Engineer: A tryptophan sits on a strand in the middle of this site, on a bacterial N-acetyltransferase. The target sequence is MNRDEHVFTIRETVLPTDPDSVLHIVVSTGFFNAEEIQIAVELVDENLQKGAEKSGYHFVFMECKDEVMGYSCYGRIPGTLTSYDLYWIAIGKRWQRLGLGHRMMTATEERIRAAGGHQIFIETSSTDLYHPTHVFYEHCRYSLDHVFPDFYAPGDSKYVYVKRLVESSEPVEPGSTD

The starting 77-residue minibinder is SEEEREIEAEIARNRELLERYRAFFLSKGERGREIYAYLEREVERTIRDERTLDALFRARNLIIRSKLGMLGRPRSF

Predicted structure:
Amino acid sequence: MNRDEHVFTIRETVLPTDPDSVLHIVVSTGFFNAEEIQIAVELVDENLQKGAEKSGYHFVFMECKDEVMGYSCYGRIPGTLTSYDLYWIAIGKRWQRLGLGHRMMTATEERIRAAGGHQIFIETSSTDLYHPTHVFYEHCRYSLDHVFPDFYAPGDSKYVYVKRLVESSEPVEPGSTD
Amino acid sequence: SEEEREIEAEIARNRELLERYRAFFLSKGERGREIYAYLEREVERTIRDERTLDALFRARNLIIRSKLGMLGRPRSF
């Protein structure tokens, strides 16, 4: 597979066509239920109505030509200065199995770091259905930080994954910032 | 006034959103019912005590984020 010929661009501005793009992506995966599909589109609509800052929903889109391949949604946790949530990350079914999930995560983390983020939280289900998702987060170097037993239902706990973004301006020893 | 009409529209939108999410929260047992009751109080408080666009947007985001926190996701694939 020629990875370098899959040229893509990153876009942060939400466009009027993106509610439809997001809808198609999340539906194409076959993974999300009606409630999840509904809220995924509503996050996009909130940003489109009032922008990233007032909505609190920031987006990263990966595009190839005129097609949105995948996206993420993130935001600063209310009441904190430097803690961020990753609300959503999805790759359209057509584009899966090309390593794009990790590239999308990297692009998202770069934006969070640039915005002053010191750490990223991801909340997910403990059930077997989510095992591939857990593996993906671990490959992206997230660590399981907390388990809230039976949070969603008996036998369905909340896993909280965390990744600390290291500050390059605070060296451990003088002269070691290189 | 134009500003008051905009505020009333956003109030209506918040009430509609909360009602639309009601079945979801109530399906989540005692925890979901507690969250829904809290959201009802916050939406009413915002309407009664603040009535600004910023406060209404914060209340709407609270509704949305509360539902996000009760979903076992999001997923990468």
């Amino acid at each position: 597979m020629n990875r370098d010929e899959h040229v893509f661009t990153i876009r942060e501005t939400v466009l009027p066509t993106d509610p439809d793009s997001v809808l198609h992506i999340v539906v194409s995966t076959g993974f999300f239920n009606a409630e999840e599909i509904q809220i995924a589109v509503e996050l996009v609509d909130e940003n489109l109505q009032k922008g990233a800052e007032k909505s609190g929903y920031h987006f990263v889109f990966m595009e190839c030509k005129d097609e949105v391949m995948g996206y993420s949604c993130y935001g600063r946790i209310p009441g904190t200065l430097t803690s961020y949530d990753l609300y959503w990350i999805a790759i359209g079914k057509r584009w899966q199995r090309l390593g794009l999930g990790h590239r999308m995560m990297t692009a998202t983390e770069e934006r969070i770091r640039a915005a002053g983020g010191h750490q990223i939280f991801i909340e997910t289900s403990s059930t077997d259905l989510y095992h591939p998702t857990h593996v993906f987060y671990e490959h992206c170097r997230y660590s399981l930080d907390h388990v809230f037993p039976d949070f969603y239902a008996p036998g369905d706990s909340k896993y909280v994954y965390v990744k600390r973004l290291v500050e390059s301006s605070e060296p451990v020893e003088p002269g070691s910032t290189d | 006034s134009e500003e008051e009409r905009e505020i009333e529209a956003e109030i209506a939108r918040n009430r509609e959103l909360l009602e639309r999410y009601r079945a979801f929260f109530l399906s989540k047992g005692e925890r979901g019912r507690e969250i829904y009751a809290y959201l009802e109080r916050e939406v009413e408080r915002t309407i009664r005590d603040e009535r600004t666009l910023d406060a209404l947007f914060r209340a709407r985001n609270l509704i949305i984020r509360s539902k996000l926190g009760m979903l076992g996701r999001p997923r990468s694939f």

How do they meet?

Analyst: The binder's first and third helices lie against an acidic target helix, while its tail runs past target Trp88. Every structure and outcome here is a computed prediction, untested by experiment.

Engineer: Take binder edits Arg13Trp, Lys28Arg and Arg73Asn. Arg13 bonds to target Glu46 and Gln49, Lys28 has no steady partner, and Arg73 brushes target Trp88 and Glu123. Is this candidate a poorer binder?

Analyst: Yes, it is predicted to be poorer, so the start remains the incumbent. All three new residues only graze the target. Losing Arg13's salt bridge may contribute, but no edit is isolated.

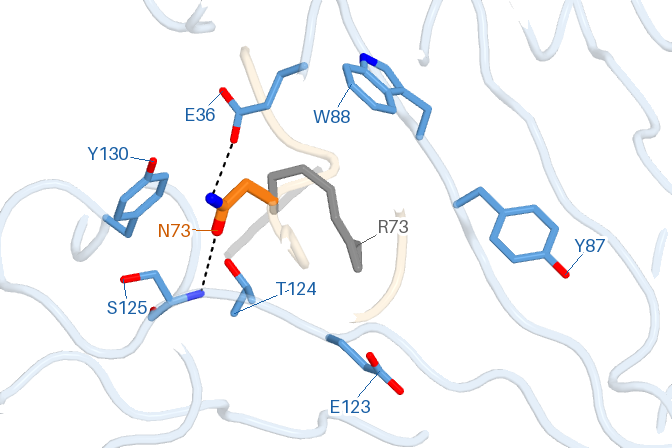
Arg73Asn near Trp88, Glu123 and Tyr130, with the old side chain gray, the new one orange and target residues blue. Dashes in these pictures mark polar contacts in a single prediction; some don't hold up in repeat predictions, and the text doesn't count them.

Engineer: Judge Arg60Val. In the third helix, Arg60 lies against target Glu46 and forms a salt bridge with it. Does binding drop?

Analyst: Yes, predicted binding drops sharply, and no reliable pose emerges. Short, neutral valine presumably cannot replace that charge pairing.

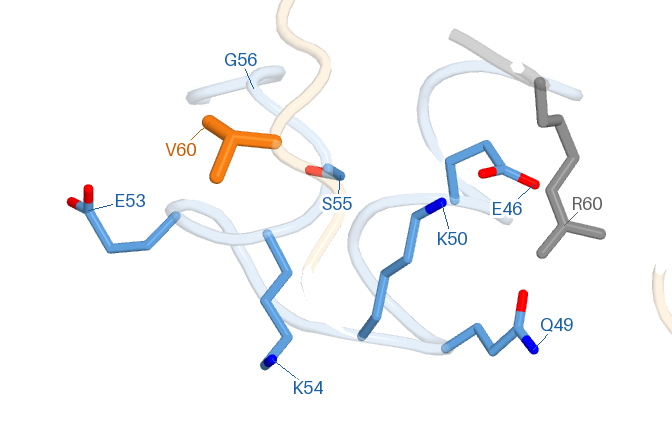
Arg60Val laid onto the earlier pose, near target Glu46 and Lys50.

Engineer: Consider Glu10Lys, Phe24Ser and Arg75Lys. Glu10 hydrogen-bonds to target Gln49, Phe24 rests on target Glu35, and Arg75 on target Tyr130. Is binding preserved?

Analyst: No, it is greatly reduced in the prediction, with the placement uncertain. Removing Phe24's ring is one possible cause.

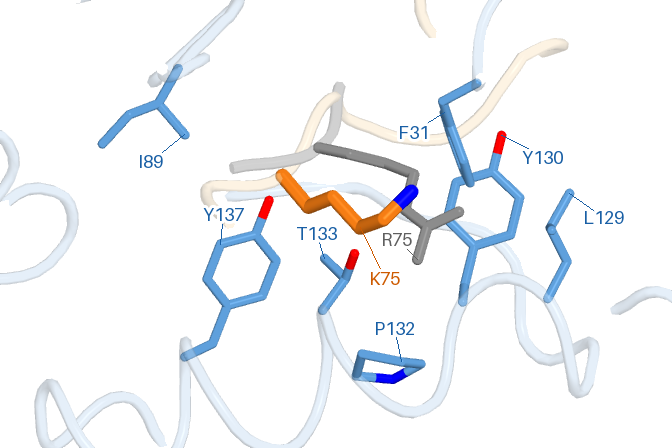
Arg75Lys near target Tyr130 and Thr133.

Engineer: What about Phe24Tyr, Arg31Met and Pro74Met? Phe24 touches target Glu35, Arg31 holds target Phe151, and Pro74 leans on target Trp88. Is this a poorer binder?

Analyst: Yes, the modelled binding is poorer, and the pose is doubtful. Replacing proline could loosen the tail, though the other edits may matter too.

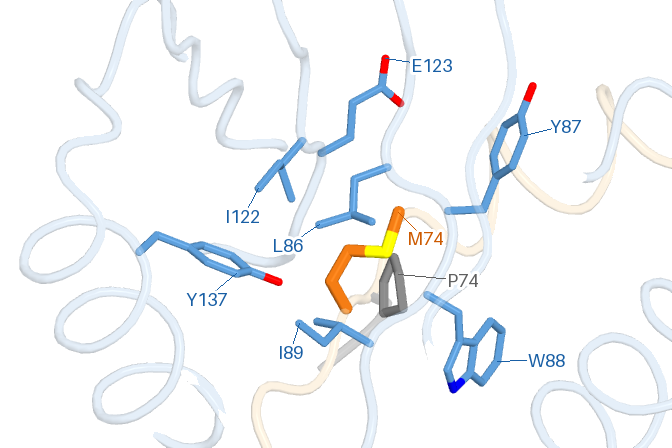
Pro74Met near target Trp88 and Tyr137.

Engineer: Judge Arg31Thr, Arg75Thr and Phe77Val. Arg31 meets target Phe151, Arg75 meets target Tyr130, and Phe77 sits against target Gly101 and Phe136. Does binding drop?

Analyst: No, predicted binding climbs, and all three edits enter the incumbent. Thr31 has no steady contact. Thr75 hydrogen-bonds to the backbone of target Ile89 and nestles against Thr133 and Tyr137. Val77 keeps the old partners, adds target Ile91, and pairs backbones with target Arg97. Smaller, branched side chains may seat the tail more closely, but the credit is shared.

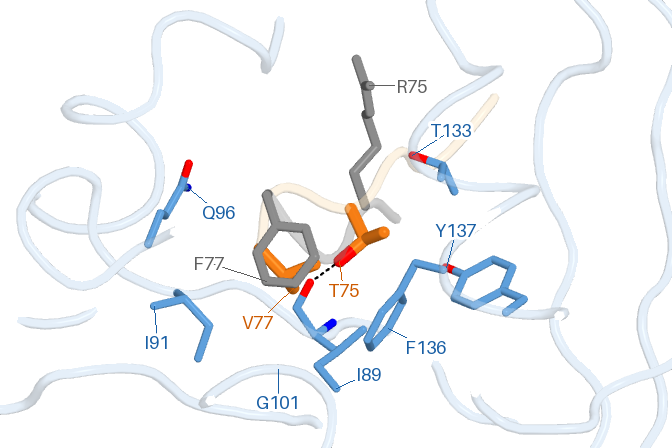
Arg75Thr and Phe77Val among target Ile89, Ile91, Thr133 and Phe136.

Engineer: Take Glu10Thr, Arg60Met and Ser76Thr. Glu10 bonds to target Gln49, Arg60 to target Glu46 and Gln49, and Ser76 to target Ile91 and Gln96. Is binding preserved?

Analyst: No, it is predicted to fall steeply, without a dependable pose. Methionine has length but no charge, which fits a need for Arg60's salt bridge, although two other edits accompany it.

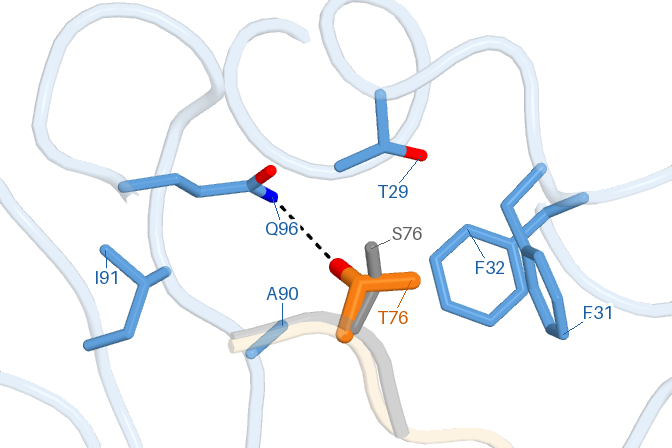
Ser76Thr near target Thr29, Phe31 and Gln96.

Engineer: Ile64Phe changes a third-helix residue touching target Ile39 and Glu46. Is this candidate a poorer binder?

Analyst: No, it is predicted to be better and becomes the incumbent. Phe64 keeps both partners and adds target Glu42, Leu43 and Tyr57, while binder Asn61 also engages Tyr57. The ring probably fills a largely nonpolar hollow that isoleucine leaves partly empty.

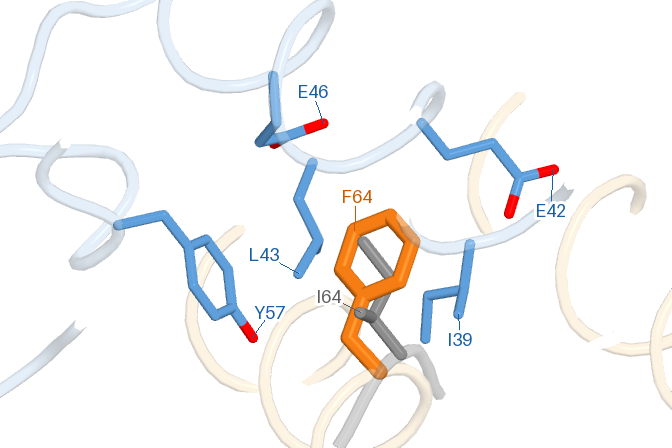
Ile64Phe among target Ile39, Leu43 and Tyr57.

Engineer: Judge Arg13Ile, Phe24Arg and Phe64Ile. Arg13 now just grazes target Gln49, Phe24 rests on target Glu35, and Phe64 occupies that hollow. Does binding drop?

Analyst: Yes, computed binding drops heavily, and the pose is unresolved. Undoing Phe64 likely contributes, since that position has been compared alone.

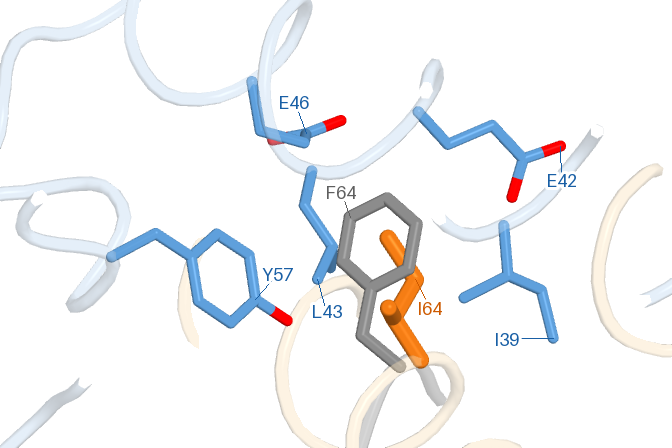
Phe64Ile near target Ile39, Leu43 and Tyr57.

Engineer: Consider Arg60Glu, Lys67His and Arg73Ser. The old residues form salt bridges with target Glu46, Glu35 and Glu123, respectively. Is binding preserved?

Analyst: No, the prediction is far weaker, with no trustworthy placement. Stripping three positive charges and adding a negative one plausibly suits this acidic surface badly.

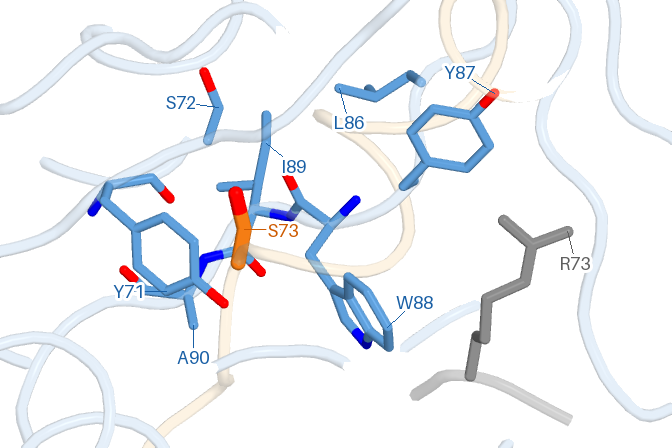
Arg73Ser laid onto the earlier pose, near target Tyr87 and Trp88.

Engineer: Take Asn61His, Lys67Arg and Val77Ile. Asn61 bonds to target Tyr57, Lys67 to target Glu35 and Gln38, and Val77 touches target Ile91, Gly101 and Phe136. Is this a poorer binder?

Analyst: Yes, it is predicted to be much poorer, with no settled pose. Each side chain grows, so crowding is possible, but no contacts confirm it.

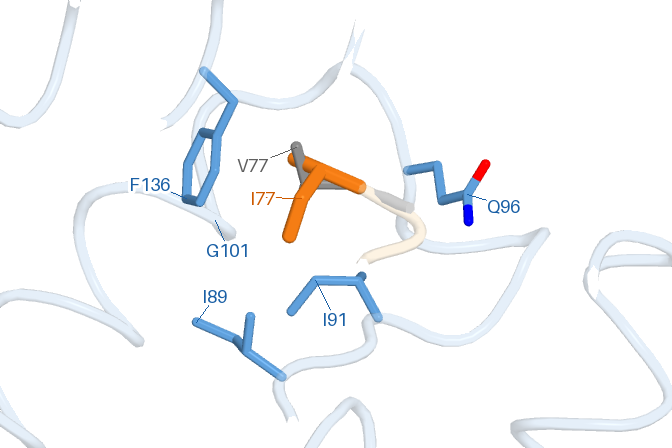
Val77Ile near target Ile91, Gly101 and Phe136.

Engineer: Judge Arg13Trp, Ile35Ala and Gly69Ser. Arg13 skims target Gln49, Ile35 has no steady target contact, and Gly69's backbone bonds to target Lys158. Does binding drop?

Analyst: No, modelled binding climbs, and the incumbent takes all three. Trp13 hydrogen-bonds to target Glu46, Ala35 stays off the interface, and Ser69 keeps the backbone bond. Binder Glu10 gains a salt bridge with target Lys50, though it also nears like-charged Glu46. Alanine and serine might steady their helices. Trp13 also appears in the first, weaker candidate, so its own value is uncertain.

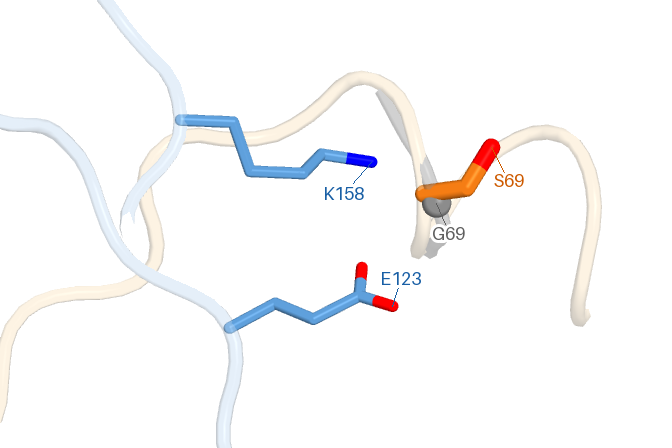
Gly69Ser near target Glu123 and Lys158.

Engineer: Now Arg60Gln. Arg60 pairs with target Glu46 and bonds to the backbone of target Lys54 and Ser55. Is binding preserved?

Analyst: No, predicted binding is reduced. Gln60 offers only a hydrogen bond to target Lys50. Every replacement here lacks positive charge, suggesting that the Glu46 pairing outweighs any repulsion from Lys50.

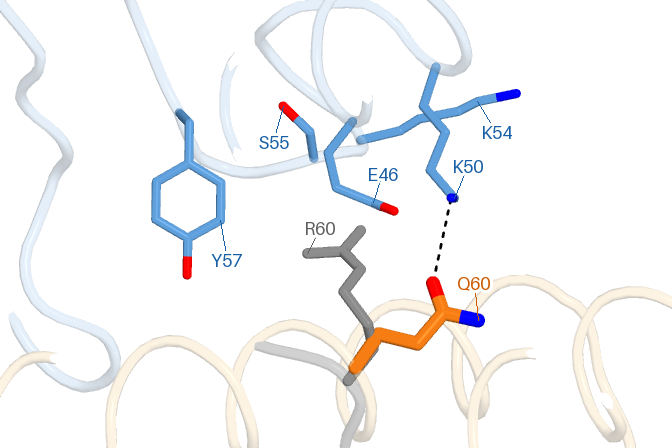
Arg60Gln near target Glu46, Lys50 and Ser55.

Engineer: Take Tyr21Ala, Lys67Arg and Leu71Met. Tyr21 covers target Ile39 and bonds to Glu42, Lys67 holds target Glu35 and Gln38, and Leu71 touches target Glu36 and Tyr152. Is this a poorer binder?

Analyst: Yes, far poorer in the prediction. Ala21 loses its grip on the target. Arg67 bridges target Glu35 and Glu42 but gives up Gln38, and Met71 spreads onto target Glu35 and Ile39. Those additions may not repay the missing tyrosine.

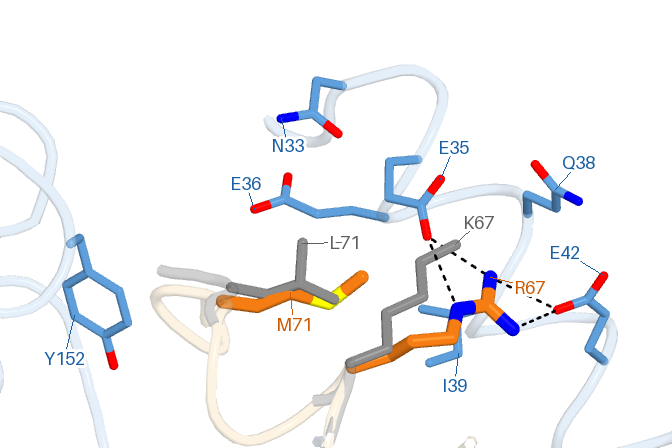
Leu71Met and Lys67Arg near target Glu35, Glu36, Ile39 and Glu42.

Engineer: Judge Leu71Phe alone. At the start of the tail, Leu71 rests on target Glu36, and its backbone bonds to target Tyr152. Does binding drop?

Analyst: Yes, predicted binding drops sharply. Phe71 reaches target Ile39 and Trp88, but the Tyr152 bond disappears, as does binder Ser69's bond to target Lys158. The ring probably displaces the backbone.

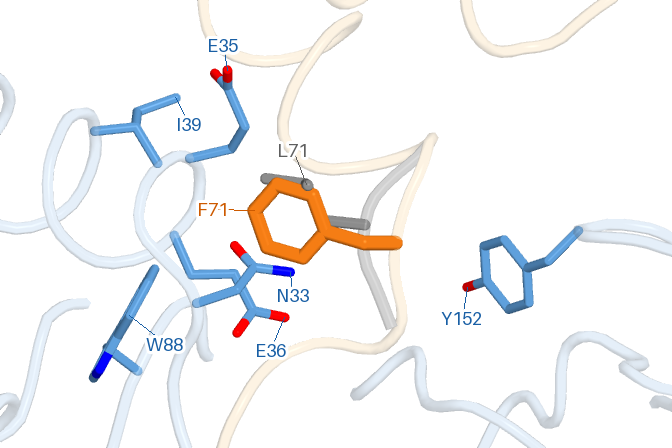
Leu71Phe near target Glu36, Trp88 and Tyr152.

Engineer: Consider Tyr21Glu, Lys67Arg and Val77Ile. Tyr21 meets target Ile39 and Glu42, Lys67 meets target Glu35 and Gln38, and Val77 sits by target Ile91 and Phe136. Is binding preserved?

Analyst: No, it is expected to be much reduced, and the pose is unreliable. Glu21 could repel target Glu42, but the other two edits also occur together in an earlier weak candidate.

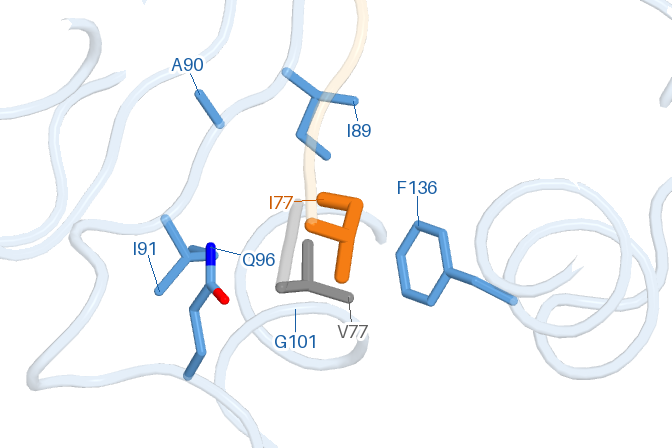
Val77Ile near target Ile91, Gly101 and Phe136.

Engineer: Take Phe24Ile, Phe64Ile and Lys67Val. Phe24 touches target Glu35, Phe64 fills the hollow by target Ile39, and Lys67 bonds to target Glu35 and Gln38. Is this a poorer binder?

Analyst: Yes, it is predicted to be far poorer. Ile24 still meets Glu35, but Ile64 retains only target Leu43 and Tyr57, and Val67 only Ile39. Thinner packing and lost polar bonds probably combine.

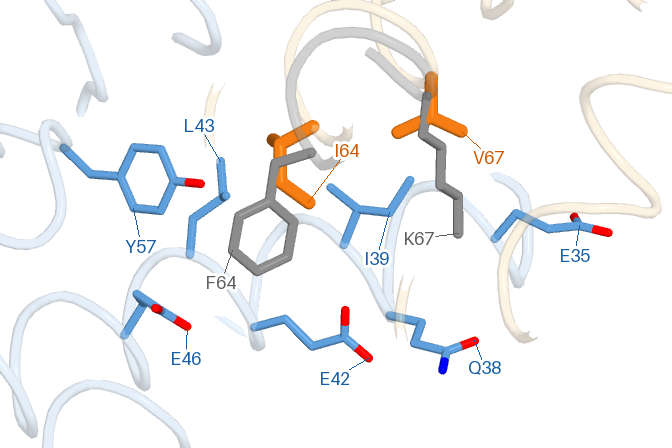
Phe64Ile and Lys67Val near target Glu35, Ile39, Leu43 and Tyr57.

Engineer: Which design is best overall?

Analyst: The incumbent carrying Arg13Trp, Arg31Thr, Ile35Ala, Ile64Phe, Gly69Ser, Arg75Thr and Phe77Val. It has a confident modelled interface and is predicted to bind far better than the start. Its sequence is SEEEREIEAEIAWNRELLERYRAFFLSKGETGREAYAYLEREVERTIRDERTLDALFRARNLIFRSKLSMLGRPTSV

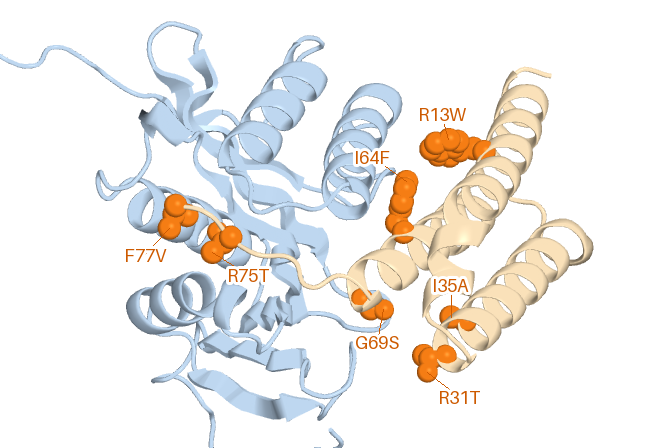
The whole final complex, with the target pale blue, the binder pale orange and side chains differing from the start as orange spheres.

Engineer: What does this target want from a binder?

Analyst: The single-edit predictions favor binder Arg60 against target Glu46, aromatic Phe64 between target Ile39, Leu43 and Tyr57, and leucine over phenylalanine at binder position 71. Grouped edits suggest, less firmly, keeping Tyr21, Phe24 and Lys67 against the acidic helix, Arg73 by target Glu123, and compact Thr75 and Val77 in the tail. The predictions argue against removing positive charges that face target glutamates, shrinking those aromatic side chains, or adding bulk where the tail's backbone forms hydrogen bonds.